Mutating a minibinder against a polymerase beta nucleotidyltransferase domain-containing protein

Target sequence: MNNIQALIQKIVATITKTSSVQKIILFGSRARGDAEERSDLDIAIMAPEISDREWLEICDRIEKTDTLLTIDLVRYDTAGNKFQEKIKQEGIVIYERH

Starting binder, 75 residues: NNEAKEEEYIERIERKIDRVERLLKMLRKVHEEFEEADEEDIEELRRIEKLLFKFLDKEMKQIRKLLEKLKEAQQ

Co-folded model of the target and the binder:
């Protein structure tokens, strides 16, 4: 698999260094299957017990990822109900803690 | 179609505005904590403050970019 799958694996590894992360969910055009090559990489993170400091650290680590794509991180647990339903309908779980 | 794209851009802008509001709340909390901080806590608080300003700037730039796309989609 090519550049996008390698980038996703790197992002998952980076995010999961934080132990409070329970799920990582791909959403948006790449989850729907209508993404273009330059489409954003939309990622929702489910971590109900994450602190604001831990969240900022995840954001900082992802910011340092070497990519031309815009990575949009969404904190699932603070998103509105309508957005959470959108993620439930179209999202693809790409990491789940056991 | 343009209406679907407009709705997606508006949704993204709304999410980023919510994030800016949360970042500002965190920044206010950091500034309140400065009042009672000792020297070790002050250094950590300044680091957090720096990150908050960095992400505020990033979100504002992305909102401006999305607003430009929204205007283009409306034509």
């Amino acid at each position: 698999m090519n550049n996008i799958q390698a980038l996703i694996q790197k992002i998952v590894a980076t995010i999961t260094k934080t132990s409070s992360v329970q799920k990582i969910i791909l959403f948006g055009s790449r989850a729907r299957g209508d993404a273009e090559e330059r489409s954003d990489l939309d990622i929702a993170i489910m971590a109900p017990e994450i602190s604001d400091r831990e969240w900022l650290e995840i954001c900082d680590r992802i910011e340092k990822t070497d990519t031309l794509l815009t990575i949009d991180l969404v904190r699932y647990d603070t998103a509105g109900n309508k957005f959470q339903e959108k993620i439930k309908q179209e999202g693809i779980v790409i990491y789940e803690r056991h | 179609n343009n209406e679907a794209k407009e709705e997606e851009y508006i949704e993204r802008i709304e999410r980023k505005i919510d994030r800016v509001e949360r970042l500002l709340k965190m920044l206010r909390k950091v500034h309140e904590e400065f009042e009672e901080a000792d020297e070790e806590d002050i250094e950590e608080l300044r680091r957090i403050e720096k990150l908050l300003f960095k992400f505020l700037d990033k979100e504002m730039k992305q909102i401006r970019k999305l607003l430009e796309k929204l205007k283009e989609a409306q034509q």

The binder met the target with two helices. Helix 1 lay across the target's strands and their surroundings, reaching an acidic cluster (Asp40, Asp42, Asp72), the aromatic Phe27 and Phe83, and the basic Arg32 and Lys86. Helix 2 ran along a target helix that presented Leu56 and Cys59 among the charged Arg53, Glu57, Asp60 and Glu63. All structures and effects on binding here were computational predictions, not measurements. Each design added mutations to the running best, initially the starting binder.

1. Carrying Arg12Lys + Arg22Ile, the binder was predicted to interact more weakly than the running best. Lys12 kept the salt bridge to target Asp40 but lost those to Asp42 and Asp72, perhaps because an amine spans fewer carboxylates than arginine's broad guanidinium. Ile22 only grazed target Thr78, where Arg22 had packed.

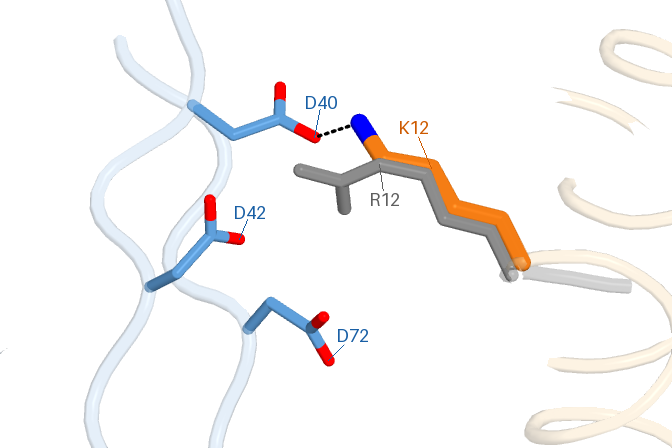
Arg12Lys is shown with target Asp40, Asp42 and Asp72, with the old side chain gray, the new one orange and target residues blue. The close-ups each come from a single predicted structure, whose polar contacts are dashed; a bond that most other predictions lack is treated as absent in the text.

2. The computed effect of Arg15Thr + Phe55Val on binding was severely detrimental. Thr15 still touched target Phe83 but gave up Phe27 and the salt bridge to Asp72. Val55 rested on target Leu56, whereas Phe55 had covered the target's Cys59 and Asp60. Shrinking side chains on both helices probably left the interface underfilled.

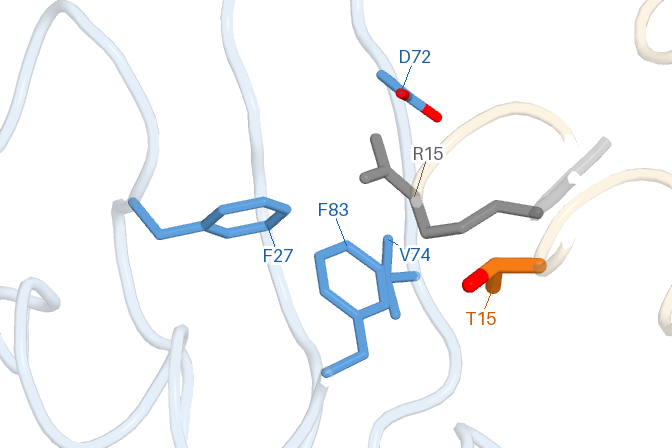
Arg15Thr is shown with target Phe27, Asp72, Val74 and Phe83.

3. Arg19Met + Leu52Phe rendered the modelled binder far less potent than the running best. Met19 lost the salt bridge to target Asp72 and scarcely reached Trp55, while Phe52 sat on target Leu56 as leucine had. Binder Arg12 also parted from target Asp42. Either lost charge pairing or added bulk could have been responsible.

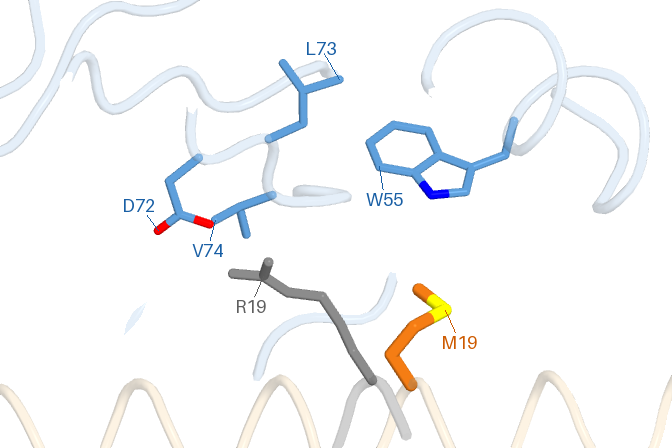
Arg19Met is shown with target Trp55, Asp72, Leu73 and Val74.

4. The Arg22Gly + Leu23Val variant performed far worse than the running best in the prediction, which could not place it reliably on the target. Arg22 had leaned on target Thr78, and Leu23 had brushed target Leu56. Glycine and valine both favor helices less than the residues they replaced, so helix 1 may have suffered.

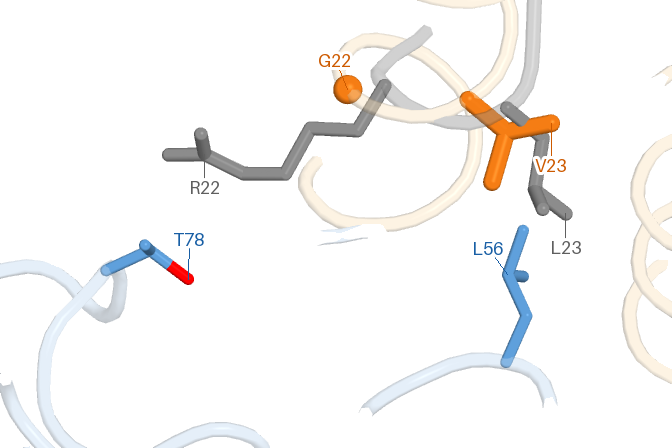
Arg22Gly + Leu23Val is shown with target Leu56 and Thr78.

5. The Leu51Tyr + Lys58Gln variant was expected to lose much of its affinity. Leu51 had packed against target Asp60, and Lys58 had paired with target Glu63. No trustworthy binding arrangement emerged, so there were no new contacts to explain the loss.

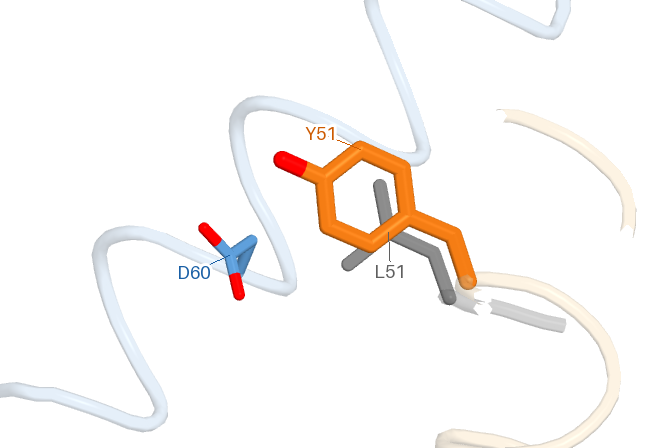
Leu51Tyr is shown with target Asp60.

6. With Glu11Ser + Arg47Leu, the binder formed a weaker predicted interaction than the running best. Glu11 had bridged to target Lys86 and Arg47 to target Glu57, and neither replacement found a lasting partner. Binder Glu8 and Arg12 also lost salt bridges, suggesting a broader loss of charge pairing.

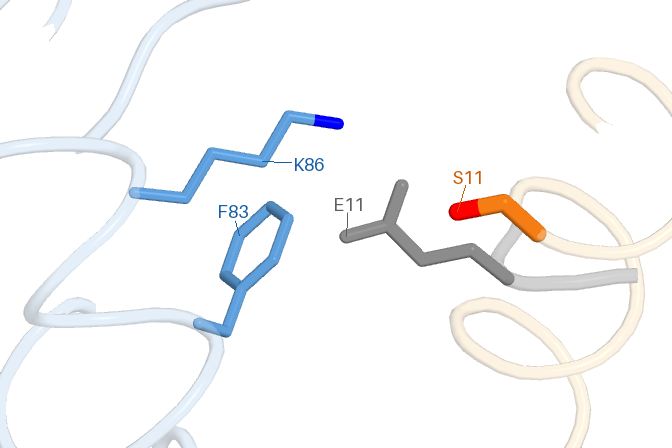
Glu11Ser is shown with target Phe83 and Lys86.

7. The predicted effect of Glu8Gln + Arg12Pro was roughly neutral, and the starting binder remained the running best. Position 8 let go of target Arg32, and position 12 of the target's whole acidic cluster. The contacts did not explain this tolerance, which was especially surprising because proline usually disrupts helices.

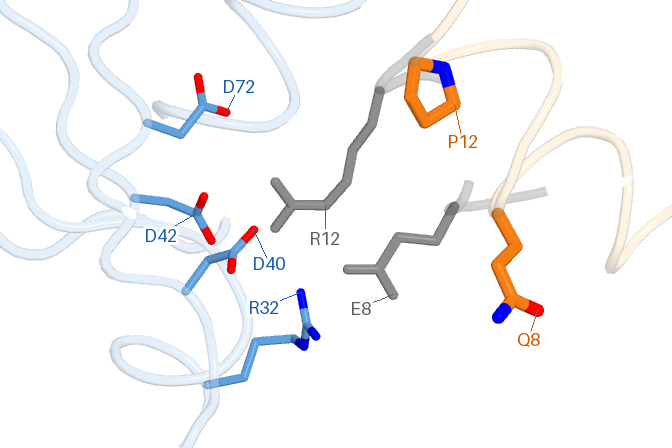
Glu8Gln + Arg12Pro is shown with target Arg32, Asp40, Asp42 and Asp72.

8. Arg15Tyr + Glu59Asn was predicted to make the binder more potent, and this design became the running best. Arg15 had contacted the target's Phe27, Phe83 and Asp72, but lay near its like-charged Lys86. Tyr15 packed against target Val74, Ala79 and Phe83 and hydrogen-bonded to the backbone of Arg75. The binder shifted, its Glu7 pairing with target Lys82 and its Leu51 reaching target Leu56, while some salt bridges broke, including that from Arg19 to target Asp72. Position 59 had no stable contact before or after. The likelier cause was therefore tyrosine, whose ring suits a nonpolar patch and carries no repelling charge, although it was never tested alone.

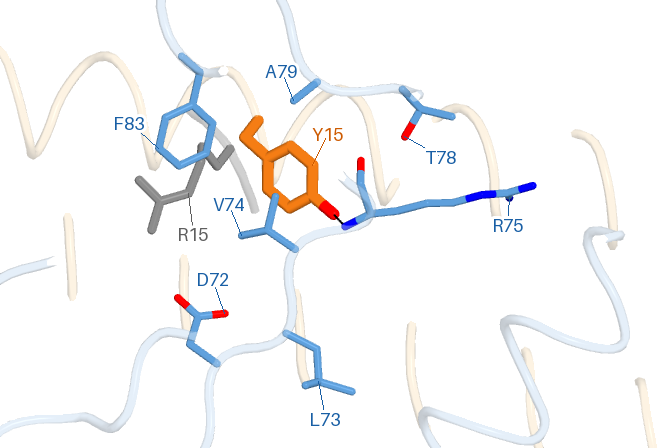
Arg15Tyr is shown with target residues including Val74, Arg75, Ala79 and Phe83.

9. In the prediction, the Glu33Ala + Lys58Ala variant fared worse than the new running best. Glu33 had formed a salt bridge with target Arg53, and Lys58 had both packed and paired with target Glu63. Neither alanine held a contact, and a new bridge from binder Lys54 to target Glu63 apparently did not compensate.

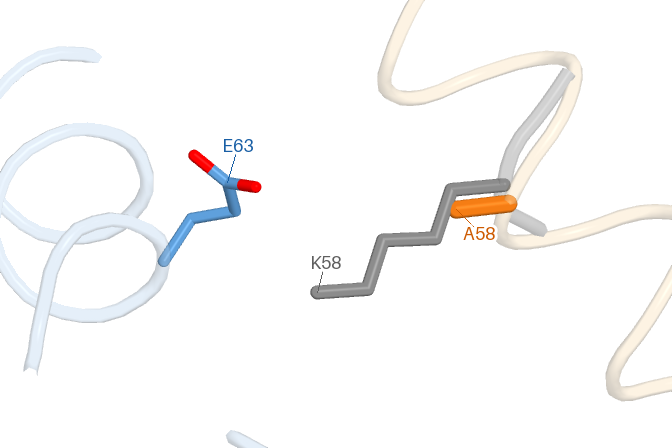
Lys58Ala is shown with target Glu63.

10. The Asp18Glu + Leu45Phe variant was computed to lose a great deal of affinity. Position 18 exchanged a glancing contact with target Thr78 for one with Gly80, and position 45 stayed at the fringe of target Arg53. These small changes did not account for so large a drop.

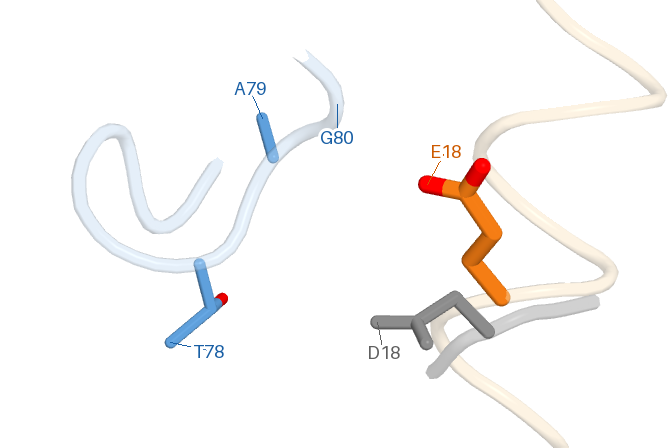
Asp18Glu is shown with target Thr78, Ala79 and Gly80.

11. Carrying Leu23Tyr + Glu32Ala, the binder formed a stronger predicted interaction and became the running best. Leu23 had only skimmed target Leu56, but Tyr23 packed against target Trp55 and Leu56 and hydrogen-bonded to Trp55. Binder Glu44 replaced Glu33 as the partner of target Arg53, and binder Glu11 settled against target Phe83. Position 32 made no steady contact in either form, so the gain plausibly came from the longer tyrosine filling a gap, though the mutations were not separated.

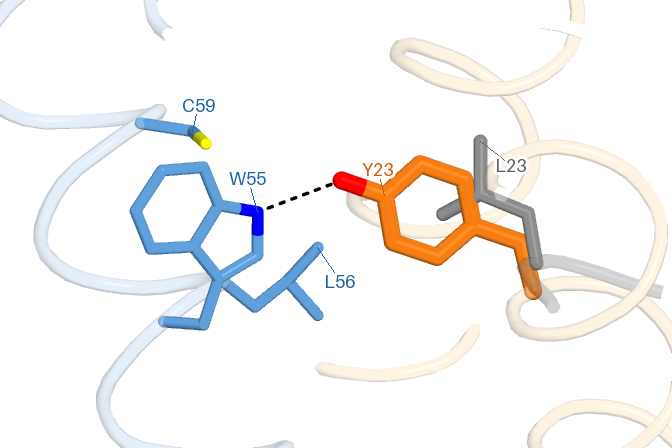
Leu23Tyr is shown with target Trp55, Leu56 and Cys59.

12. The modelled effect of Arg12Lys + Tyr15Arg was detrimental. Arg15 regained target Phe27 and Asp72 but surrendered the tyrosine's contacts with Val74, Arg75 and Ala79. Lys12 paired with target Asp40 instead of Asp42 and Asp72, and left Phe83. This fitted a preference for tyrosine at 15, although Lys12 may have shared the blame.

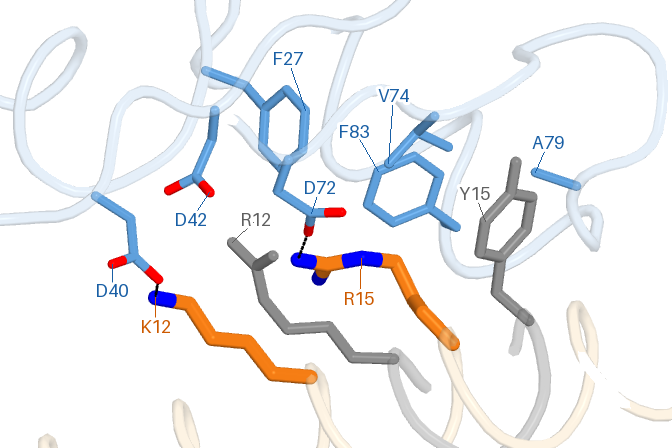
Arg12Lys + Tyr15Arg is shown with target residues including Asp42, Asp72, Val74 and Phe83.

13. Leu51Val + Phe55Tyr left the binder far less potent than the running best, by prediction. Val51 kept target Leu56 but lost Asp60. Tyr55 hydrogen-bonded to target Glu63 and the backbone of Cys59 and Asp60, yet no longer packed against Leu56, Asp60 or Glu63. The new hydrogen bonds seemed a poor trade for that packing, perhaps because burying a hydroxyl costs its bonds to water.

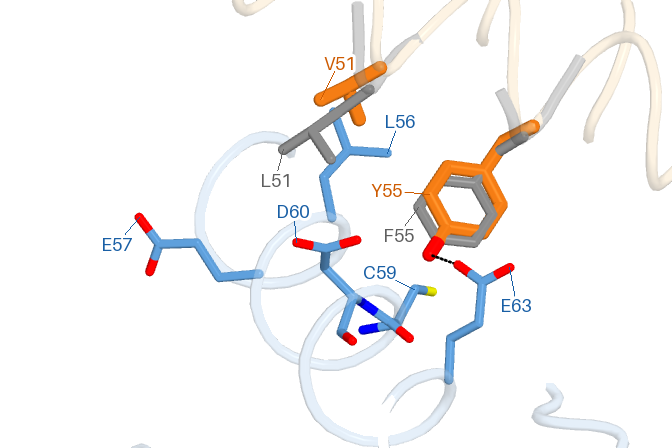
Leu51Val + Phe55Tyr is shown with target Leu56, Glu57, Cys59, Asp60 and Glu63.

14. Against the target, the Glu8Ala + Glu11Ala variant was predicted to perform worse than the running best. Ala8 still lay against target Lys86 but could not pair with Arg32. Ala11 lost the bridge to target Lys86 and the packing against Lys82, and hardly reached Phe83. This basic edge of the target appeared to prefer longer, acidic partners.

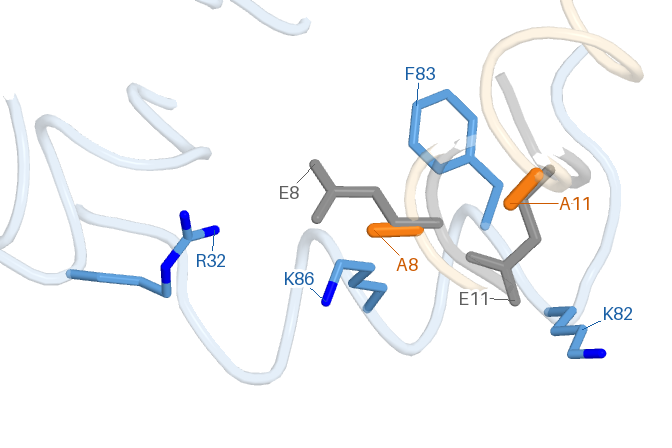
Glu8Ala + Glu11Ala is shown with target Arg32, Lys82, Phe83 and Lys86.

15. The Arg22Gln + Lys58Leu variant was expected to keep about the affinity of the running best, and was not carried forward. Gln22 left target Thr78, and Leu58 retained only a faint touch on target Glu63. Both original contacts thus looked dispensable here, a caution against blaming designs 5 and 9 simply on the lost Lys58 salt bridge.

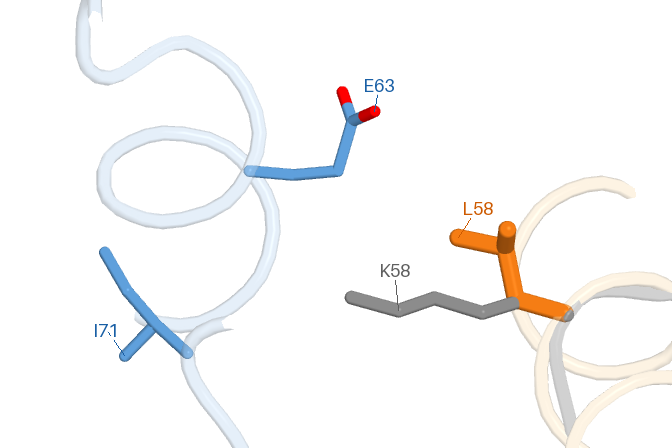
Lys58Leu is shown with target Glu63 and Ile71.

16. With Glu44Lys + Leu52Lys, the predicted interaction was far weaker than that of the running best, and the binder's placement became uncertain. Glu44 had paired with target Arg53, and Leu52 had packed against target Leu56. In the old arrangement, one lysine would presumably have faced a like charge and the other a nonpolar surface.

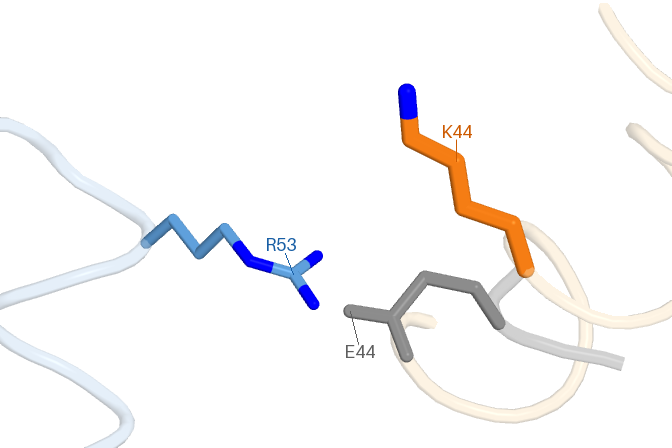
Glu44Lys is shown with target Arg53.

17. The computed effect of Glu11Phe + Arg12Tyr was unfavorable. Phe11 lay against target Lys82, Phe83 and Lys86, while Tyr12 packed against target Phe27 and Phe83 and hydrogen-bonded to Asp42. Both positions lost their salt bridges, as did binder Glu7, and aromatic packing apparently could not replace them.

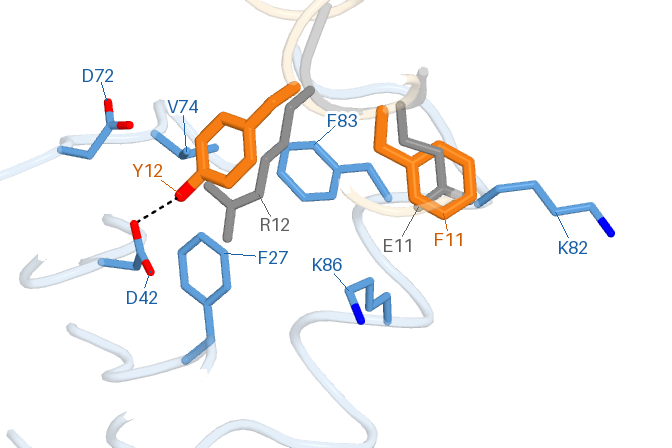
Glu11Phe + Arg12Tyr is shown with target residues including Phe27, Asp42, Lys82, Phe83 and Lys86.

18. Arg12Asn + Ile48Val was predicted to make the binder less potent than the running best. Asn12 lost the bridges to target Asp42 and Asp72 and the packing against Phe83, whereas Val48 kept isoleucine's contact with target Arg53. Position 12 was the likelier cause, even though binder Arg19 took up a bridge to target Asp72.

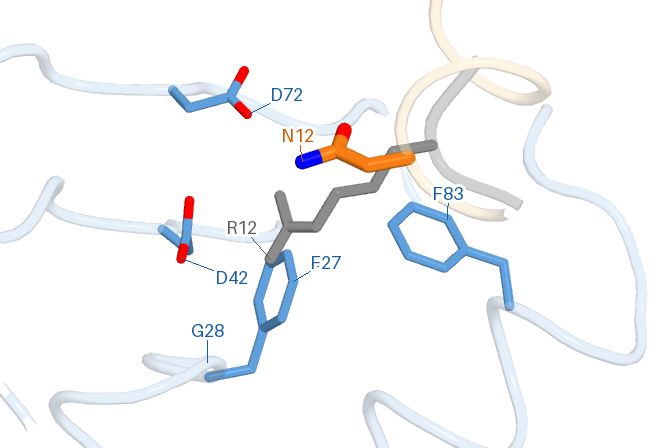
Arg12Asn is shown with target Phe27, Gly28, Asp42, Asp72 and Phe83.

19. The modelled Glu11Asn + Arg12Lys variant performed worse than the running best. Asn11 held target Phe83 but lost Lys82 and Lys86. Lys12 bridged to target Asp42 but lost Asp72 and Phe83. Keeping the positive charge did not preserve arginine's contacts, though either mutation could have caused the decline.

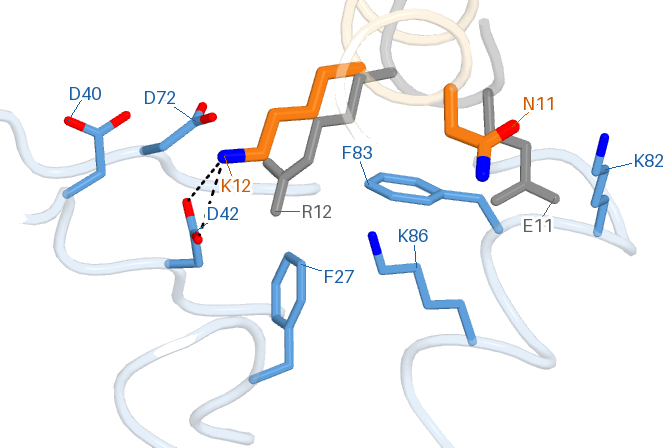
Glu11Asn + Arg12Lys is shown with target residues including Asp42, Asp72, Lys82, Phe83 and Lys86.

The overall best was design 11, which carried Arg15Tyr + Leu23Tyr + Glu32Ala + Glu59Asn. It was predicted to bind far better than the starting binder, with a confidently modelled interface.

Final binder sequence: NNEAKEEEYIERIEYKIDRVERYLKMLRKVHAEFEEADEEDIEELRRIEKLLFKFLDKNMKQIRKLLEKLKEAQQ

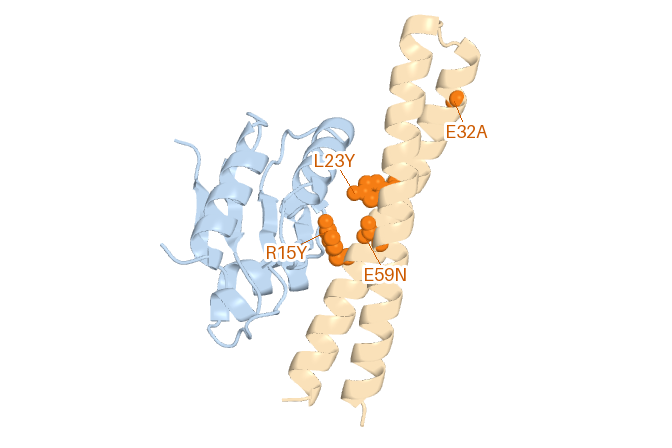
The final complex is shown with the target pale blue, the binder pale orange and side chains that differ from the start as orange spheres.

For this target, the predictions favored tyrosines at binder positions 15 and 23, each combining ring packing with a hydrogen bond. The first met target Val74, Arg75, Ala79 and Phe83, and the second target Trp55 and Leu56. Alongside them, the predictions favored glutamates at binder positions 8 and 11 facing target Arg32 and Lys86, and arginine at 12 facing target Asp42 and Asp72, although the starting binder tolerated losing Glu8 and Arg12 together. On helix 2, they favored nonpolar Leu51, Leu52 and Phe55 around target Leu56, with an acid at 44 opposite target Arg53. Binder positions 22 and 58 accepted glutamine and leucine.

The predictions argued against shrinking the binder's packing residues, adding polarity at 52 or 55, reversing the charge at 44, or removing the acid at 11. Since every design paired two mutations, each of these single-position preferences remained an inference.